User: The target is a DUF5659 domain-containing protein from Bacillota.

Target sequence: MQPFYIKSQRLAGFLMMRGFVLHSMKMDINSRRNIFLFTKSDELLEAIETYKQIKQTKEDATNGKSREIRTQN

Starting antibody Fv, with HC and LC each numbered sequentially: VH: EVQLVESGGGLVQPGGSLRLSCAASGFTFSKASMHWVRQAPGKGLEWVGLIITNNGNTIYDPKFQDRATISADNSKNTAYLQMNSLRAEDTAVYYCARVYLITLSYWGQGTLVTVSS VL: DIQMTQSPSSLSASVGDRVTITCRASRDIYNDLNWYQQKPGKAPKVLIYYASHLQEGVPSRFSGSGSGTDYTLTISSLQPEDFATYYCLQDNKSPWTFGQGTKVEIK

Modelled complex:
Amino acid sequence: MQPFYIKSQRLAGFLMMRGFVLHSMKMDINSRRNIFLFTKSDELLEAIETYKQIKQTKEDATNGKSREIRTQN
Amino acid sequence: EVQLVESGGGLVQPGGSLRLSCAASGFTFSKASMHWVRQAPGKGLEWVGLIITNNGNTIYDPKFQDRATISADNSKNTAYLQMNSLRAEDTAVYYCARVYLITLSYWGQGTLVTVSS
Amino acid sequence: DIQMTQSPSSLSASVGDRVTITCRASRDIYNDLNWYQQKPGKAPKVLIYYASHLQEGVPSRFSGSGSGTDYTLTISSLQPEDFATYYCLQDNKSPWTFGQGTKVEIK
């Protein structure tokens, strides 16, 4: 098993909703943020890419017109 | 065998325009995040912008937004960068790059644009 | 825009040296930090993505660390092929921004 450590709670939530298994969650005392452990896979990384594209579409809508994000409310 | 090949560089006068092409192969182009990055001679890397090819959404660095247009033709597996009102400081190697597994994993060889009187 | 401050701008080192390069973001980028190596006349090559994950095919002497605003690339034992310019890139928020680069030269 290759570990992949996620430090964004929103991203970890997105991954769990997509069916990826959260193996552990620990609070990093120094940053006071949770660290989320997943198994590294190409499918996991593709899902992270999808998450970033969705976020980026929201950024595009803020800076200009985006047809897709407004119809998915 | 992912390949990205830029073309359309060359010598342009100040105030001129040009259109760069990025011909892609070896992956599903219509589901890609394609980026343009430039590098002035002896200088660092500078992000110009991106296109999400499946929906045509574009994002630009604000310093280029009024004179740059990124587009894609999914039938030709090609991304484009149109630059207008070119200045001497736009002289650079222009790269196209593709996101694969969350980072810019594939880059073209670059095409040189020289803006000179 | 998120500013990336990379240091040092250049360094001279010998084969076998431990090399450390840092990037500081102007705000938290949640480990959306990548490291690239570039040799003269070539396109950049990814070394590290998501702050600490080694790209396939990259030697294990390269490592990335950090969180929040402060990130580090370490080369544990510099090899002759590692003399290059290194860039960090944040991809947390558009526009994506590179650090200004660190040139690693032979001492």

Every structure and outcome here reflects a model's prediction of the interface, not a laboratory measurement.

What does HC N55->V do?

Expert: The calculation sees essentially no difference, so the starting design remains the parent. HC N55 in CDR-H2 has no stable target contact, and valine only grazes target T57.

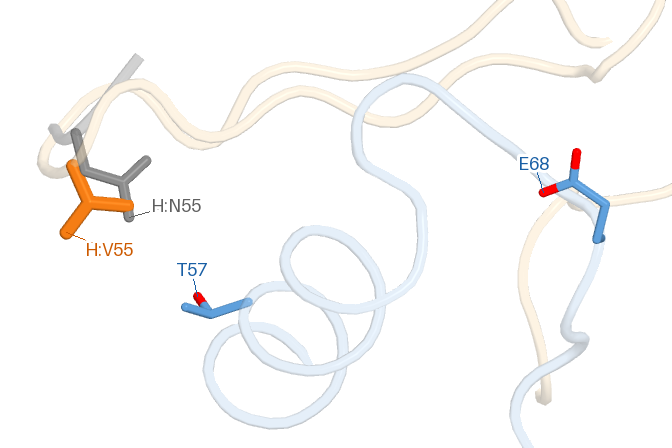
HC N55->V near target T57 and E68, with the old side chain gray, the new one orange and target residues blue. These views use one predicted model apiece and draw its polar contacts as dashes; a bond that most other predictions lack is treated as absent in the text.

User: What about LC Y50->R?

Expert: It is strongly disfavored by the calculation. The CDR-L2 tyrosine rests against target F4 and I6, while the mutant cannot be placed reliably. A charged, flexible arginine probably suits this hydrophobic patch less well than a ring.

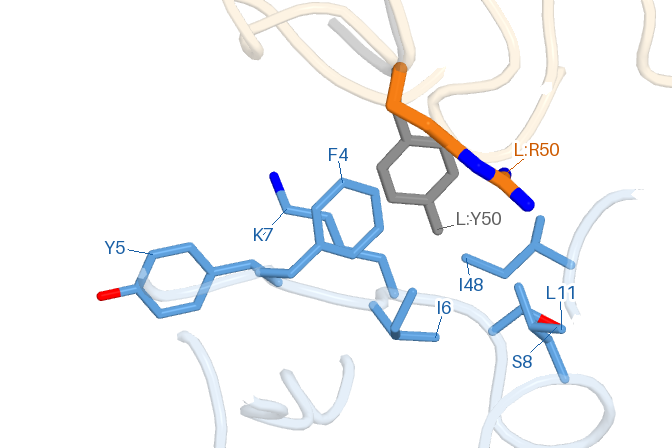
LC Y50->R beside target F4, I6 and neighboring residues.

User: And HC I102->T + LC D28->E + LC Y50->I?

Expert: This mutant is a poorer predicted binder. In the parent, HC I102 in CDR-H3 lies against target L45, I48 and E49, LC D28 pairs with target R33, and LC Y50 covers target F4 and I6. Reduced hydrophobic contact may be the cost, but the mutant's placement is uncertain and no swap can be singled out.

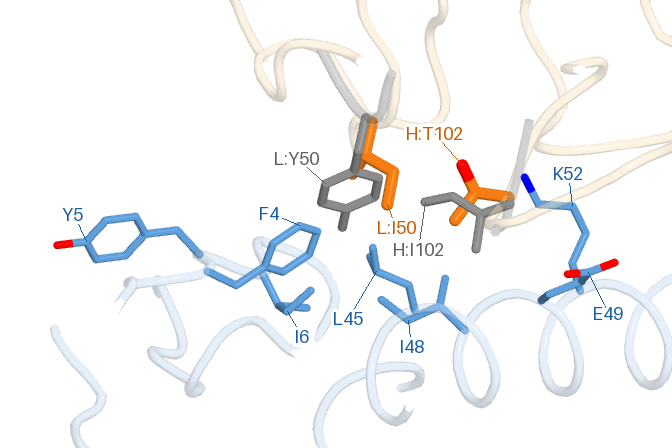
HC I102->T and LC Y50->I with target F4, I6, L45, I48 and E49.

User: How does HC N57->H + HC T58->R + LC Y30->D fare?

Expert: Predicted binding is about level, and the parent stays. HC H57 trades a hydrogen bond to target T57 for packing against T57 and D60, while HC R58 makes only glancing contacts. LC D30 replaces tyrosine's packing against target R33 with a salt bridge and touches target S8. These exchanges may cancel out.

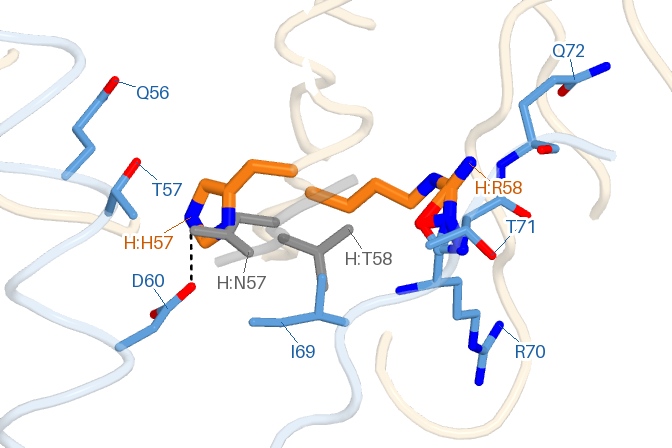
HC N57->H and HC T58->R near target T57, D60, I69 and R70.

User: What happens with HC L50->I + LC Y49->L?

Expert: The pair is expected to reduce affinity, and its binding geometry is unresolved. HC L50 only brushes target Q56, whereas framework residue LC Y49 hydrogen-bonds to target K40 and leans on L45. Leucine cannot make that bond, a plausible cost, though either swap could be responsible.

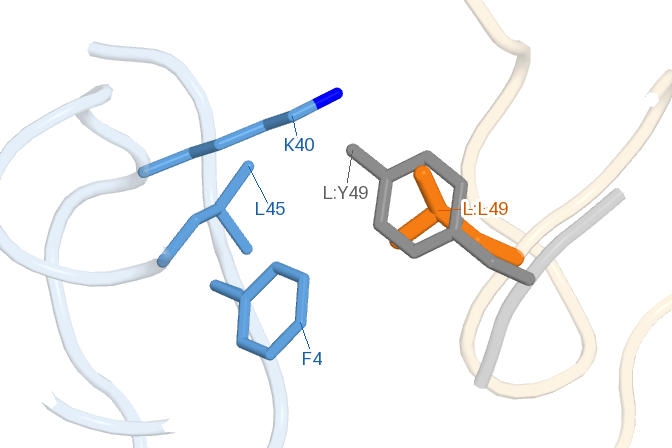
LC Y49->L with target F4, K40 and L45.

User: What about HC L101->R?

Expert: It is a better predicted binder and becomes the parent. The CDR-H3 leucine contacts target L45. Arginine keeps that contact and adds a salt bridge to target D42 and a backbone hydrogen bond to target E49. Its long stem and positive tip seem to suit a hydrophobic spot bordered by acids.

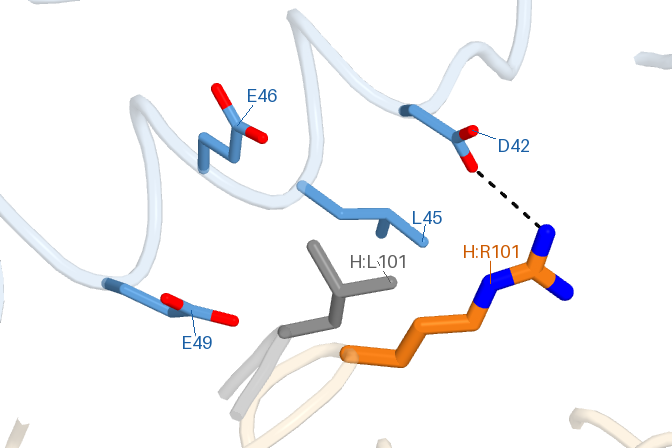
HC L101->R with target D42, L45, E46 and E49.

User: And LC N92->G?

Expert: The calculation disfavors it. Both residues make a backbone hydrogen bond to target K55, so the contacts do not explain the drop. Glycine might make CDR-L3 too flexible.

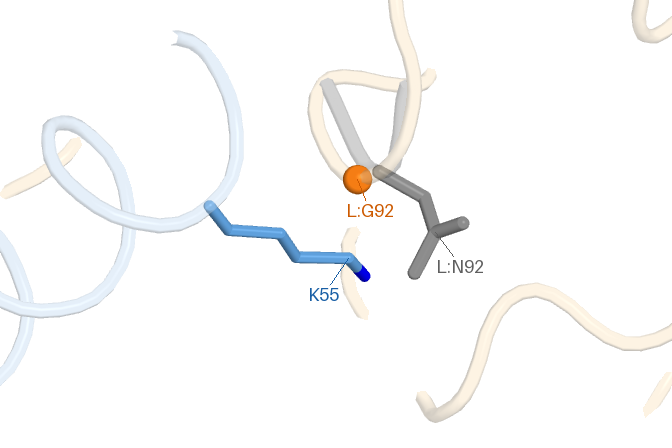
LC N92->G beside target K55.

User: What does HC G56->L + LC D91->L do?

Expert: Affinity is expected to fall sharply, and no dependable binding arrangement emerges. HC G56 only skims target T71, but LC D91 in CDR-L3 forms a salt bridge with target K52, which leucine cannot do. That loss is a likely factor, although replacing the glycine could also strain CDR-H2.

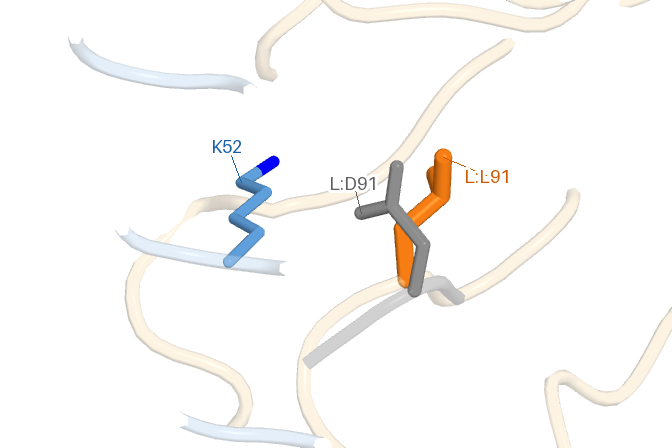
LC D91->L near target K52, with the mutant overlaid on the parent's pose.

User: How about HC I52->L + HC N57->Y + LC N92->D?

Expert: This mutant is favored by the calculation, and all three swaps carry forward. HC L52 meets target Q53 as isoleucine does. HC Y57 turns a faint contact with target T57 into packing against T57 and D60, with hydrogen bonds to D60 and the A61 backbone. LC D92 keeps the backbone bond to target K55 and adds a salt bridge. These additions may outweigh CDR-H3's lost backbone bonds to target E49, but the credit cannot be divided.

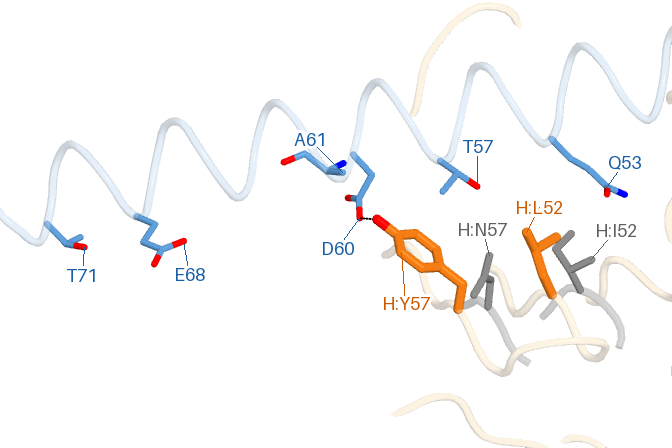
HC N57->Y and HC I52->L with target Q53, T57, D60 and A61.

User: What about HC I59->L?

Expert: It is a much poorer predicted binder. Isoleucine in CDR-H2 spans target Q56 and D60, while leucine contacts only D60, and HC Y57 loses its bond to target A61. The two side chains are isomers, so the fit appears to depend on shape.

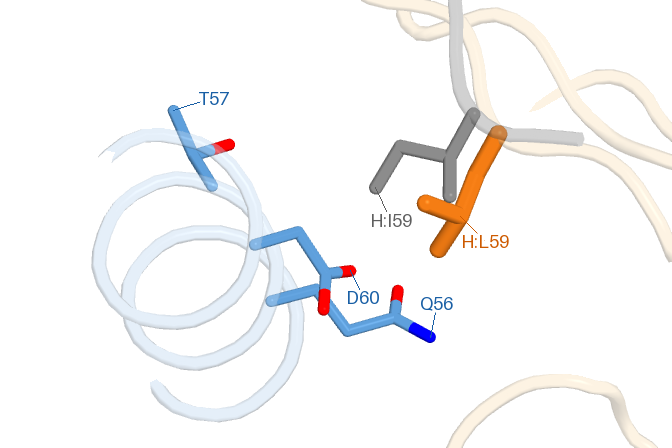
HC I59->L with target Q56, T57 and D60.

User: And LC D32->A?

Expert: This swap is expected to reduce affinity. The CDR-L1 aspartate forms a salt bridge with target K52, whereas alanine makes no lasting contact. Contacts with target A61, D42 and K7 are also lost elsewhere, suggesting that the charge pair helps seat the wider interface.

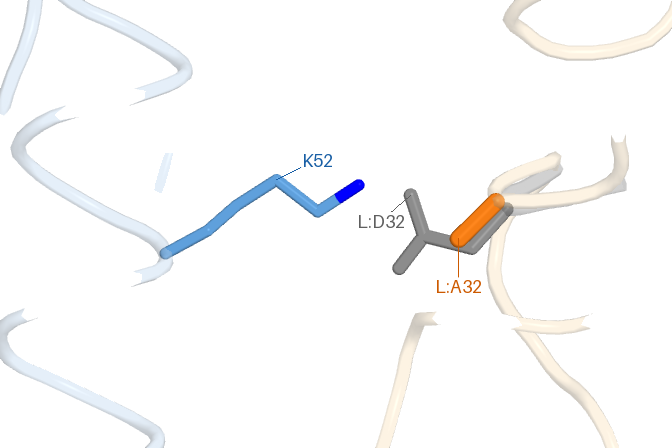
LC D32->A beside target K52.

User: How does HC I59->Q + LC Y30->W + LC D92->Y compare?

Expert: The calculation strongly disfavors it. HC Q59 hydrogen-bonds to target Q56 and D60 but no longer packs against D60. LC W30 lies against target R33 as tyrosine does, and LC Y92 gives up the salt bridge to target K55. Contacts with target A61, D42 and K7 again drop away. The new hydrogen bonds apparently cannot offset the combined losses.

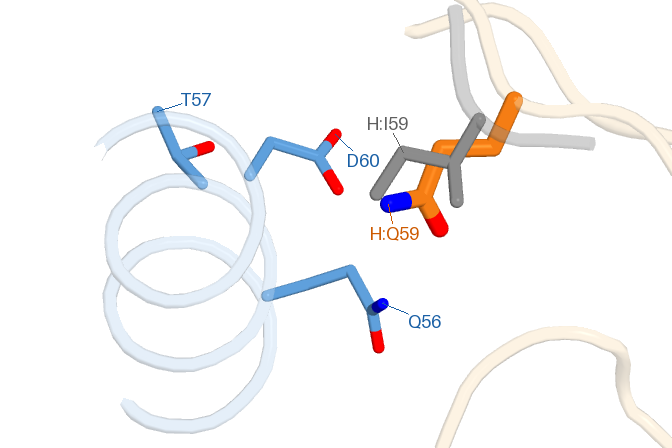
HC I59->Q with target Q56, T57 and D60.

User: What about LC N31->D + LC K93->S?

Expert: Together they are expected to enhance affinity, and this mutant becomes the parent. LC D31 retains asparagine's contact with target K7 and adds a salt bridge, although LC Y50 loses a bond to the K7 backbone. LC S93, like the lysine, only grazes target K55 and E59. Both swaps make the binder more negative near target lysines, so either may help.

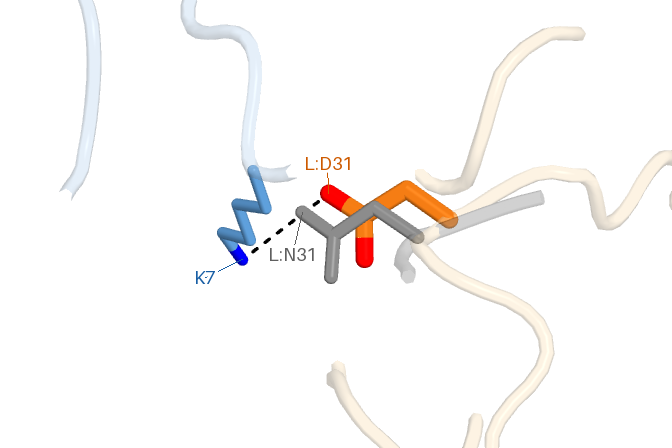
LC N31->D beside target K7.

User: And LC S94->G?

Expert: Predicted affinity hardly moves, so the serine stays. In this parent it only brushes target Q56, and glycine brushes Q56 and E59. LC D92 gains a backbone bond to Q56 while LC W96 loses contact with it, perhaps an even trade.

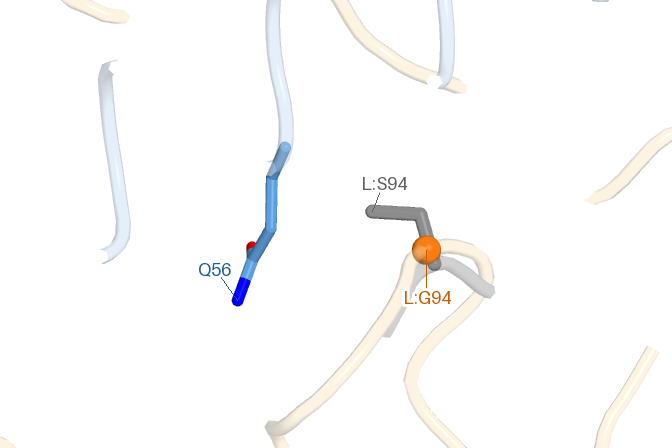
LC S94->G near target Q56.

User: What does HC T103->R do?

Expert: It gives a better predicted binder and is carried forward. The CDR-H3 threonine has no stable contact, and arginine just reaches target L45, which explains little. The benefit may be indirect: LC H53 gains packing and a hydrogen bond with target K40. Meanwhile, HC R101 trades its target D42 salt bridge for a bond to that residue's backbone, and HC Y57 loses a bond to target T57.

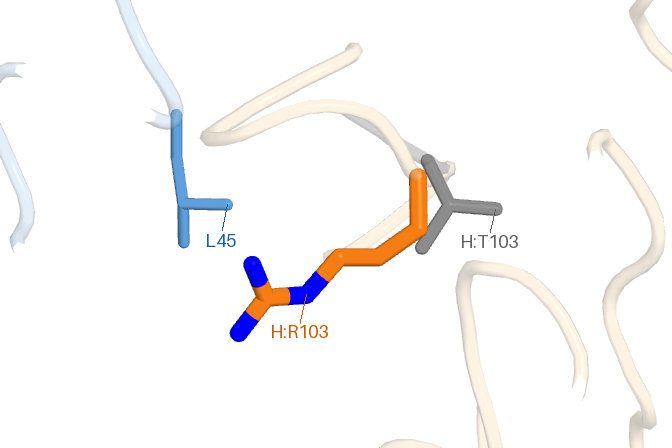
HC T103->R near target L45.

User: How about LC Y49->W?

Expert: The calculation has no clear preference, so the parent keeps tyrosine. Tryptophan exchanges the hydrogen bond to target K40 for packing against F4, K40 and L45, with gains and losses elsewhere. The larger ring may make up for the missing bond.

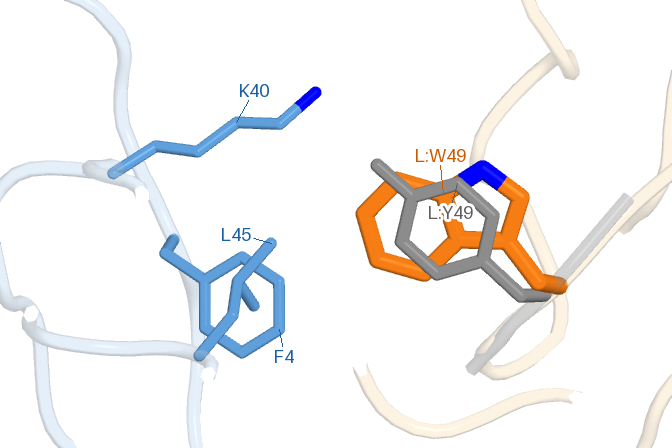
LC Y49->W with target F4, K40 and L45.

User: And HC Y57->I + HC R101->Y + LC Y50->E?

Expert: This is a far poorer predicted binder, and its pose shifts. HC I57 loses tyrosine's hold on target D60 and only skims T57. HC Y101 lies against target D42, L45 and E46 but lacks arginine's charge and hydrogen bonds. LC E50 gains a salt bridge to target K52 but leaves I6. With three sites disturbed, the cause cannot be pinned on one.

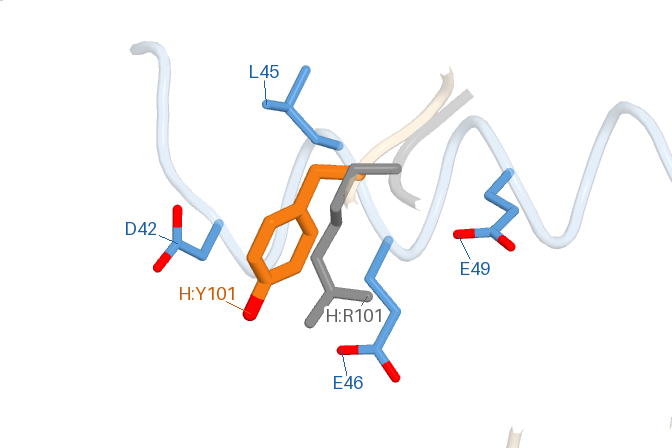
HC R101->Y with target D42, L45, E46 and E49.

User: What about LC Y30->D + LC D91->N?

Expert: It is disfavored by the calculation. LC D30 loses tyrosine's packing and hydrogen bond with target R33, this time without forming a salt bridge. Neutral LC N91 loses the salt bridge to target K52, making a backbone bond to it instead. LC Y30->D is tolerated in the earlier mutant, which casts suspicion on LC D91->N, but the parents differ.

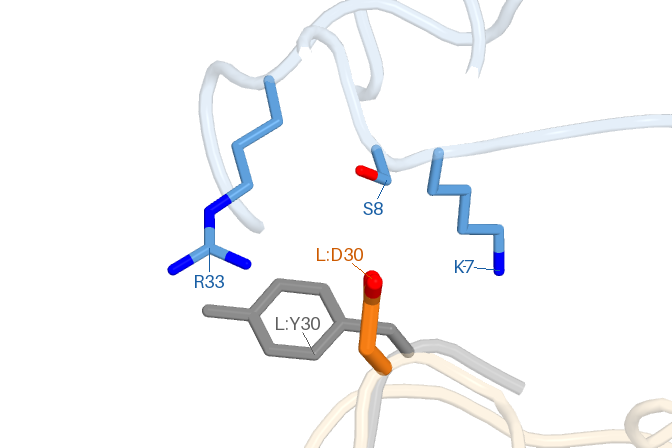
LC Y30->D with target K7, S8 and R33.

User: Which design is best overall, and what does this target want?

Expert: The best carries HC I52->L + HC N57->Y + HC L101->R + HC T103->R + LC N31->D + LC N92->D + LC K93->S. It is a far better predicted binder than the start, with a confidently modelled interface.

Final sequences: VH: EVQLVESGGGLVQPGGSLRLSCAASGFTFSKASMHWVRQAPGKGLEWVGLILTNNGYTIYDPKFQDRATISADNSKNTAYLQMNSLRAEDTAVYYCARVYRIRLSYWGQGTLVTVSS VL: DIQMTQSPSSLSASVGDRVTITCRASRDIYDDLNWYQQKPGKAPKVLIYYASHLQEGVPSRFSGSGSGTDYTLTISSLQPEDFATYYCLQDDSSPWTFGQGTKVEIK

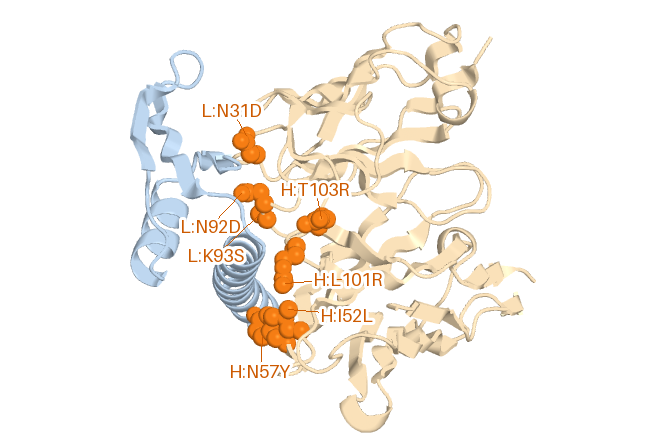
The final complex, with the target pale blue, the binder pale orange and side chains that differ from the start as orange spheres.

The predictions favor LC acids facing the target's basic residues: D32 and D91 at target K52, D31 at K7, D92 at K55 and D28 at R33. Of these, only LC D32 is removed on its own. On HC, they favor arginine at 101, beside target L45 and its acidic neighbors, and at 103, where the effect seems indirect.

They also favor well-fitted packing: aromatic LC Y50 over target F4 and I6, and beta-branched HC I59 across target Q56 and D60. With less direct evidence, they support HC I102 against target L45 and I48, HC Y57 at target T57 and D60, and an aromatic at LC 49 near target K40.

The calculation argues against arginine at LC 50, glycine at LC 92, leucine at HC 59 and removing either acid that pairs with target K52.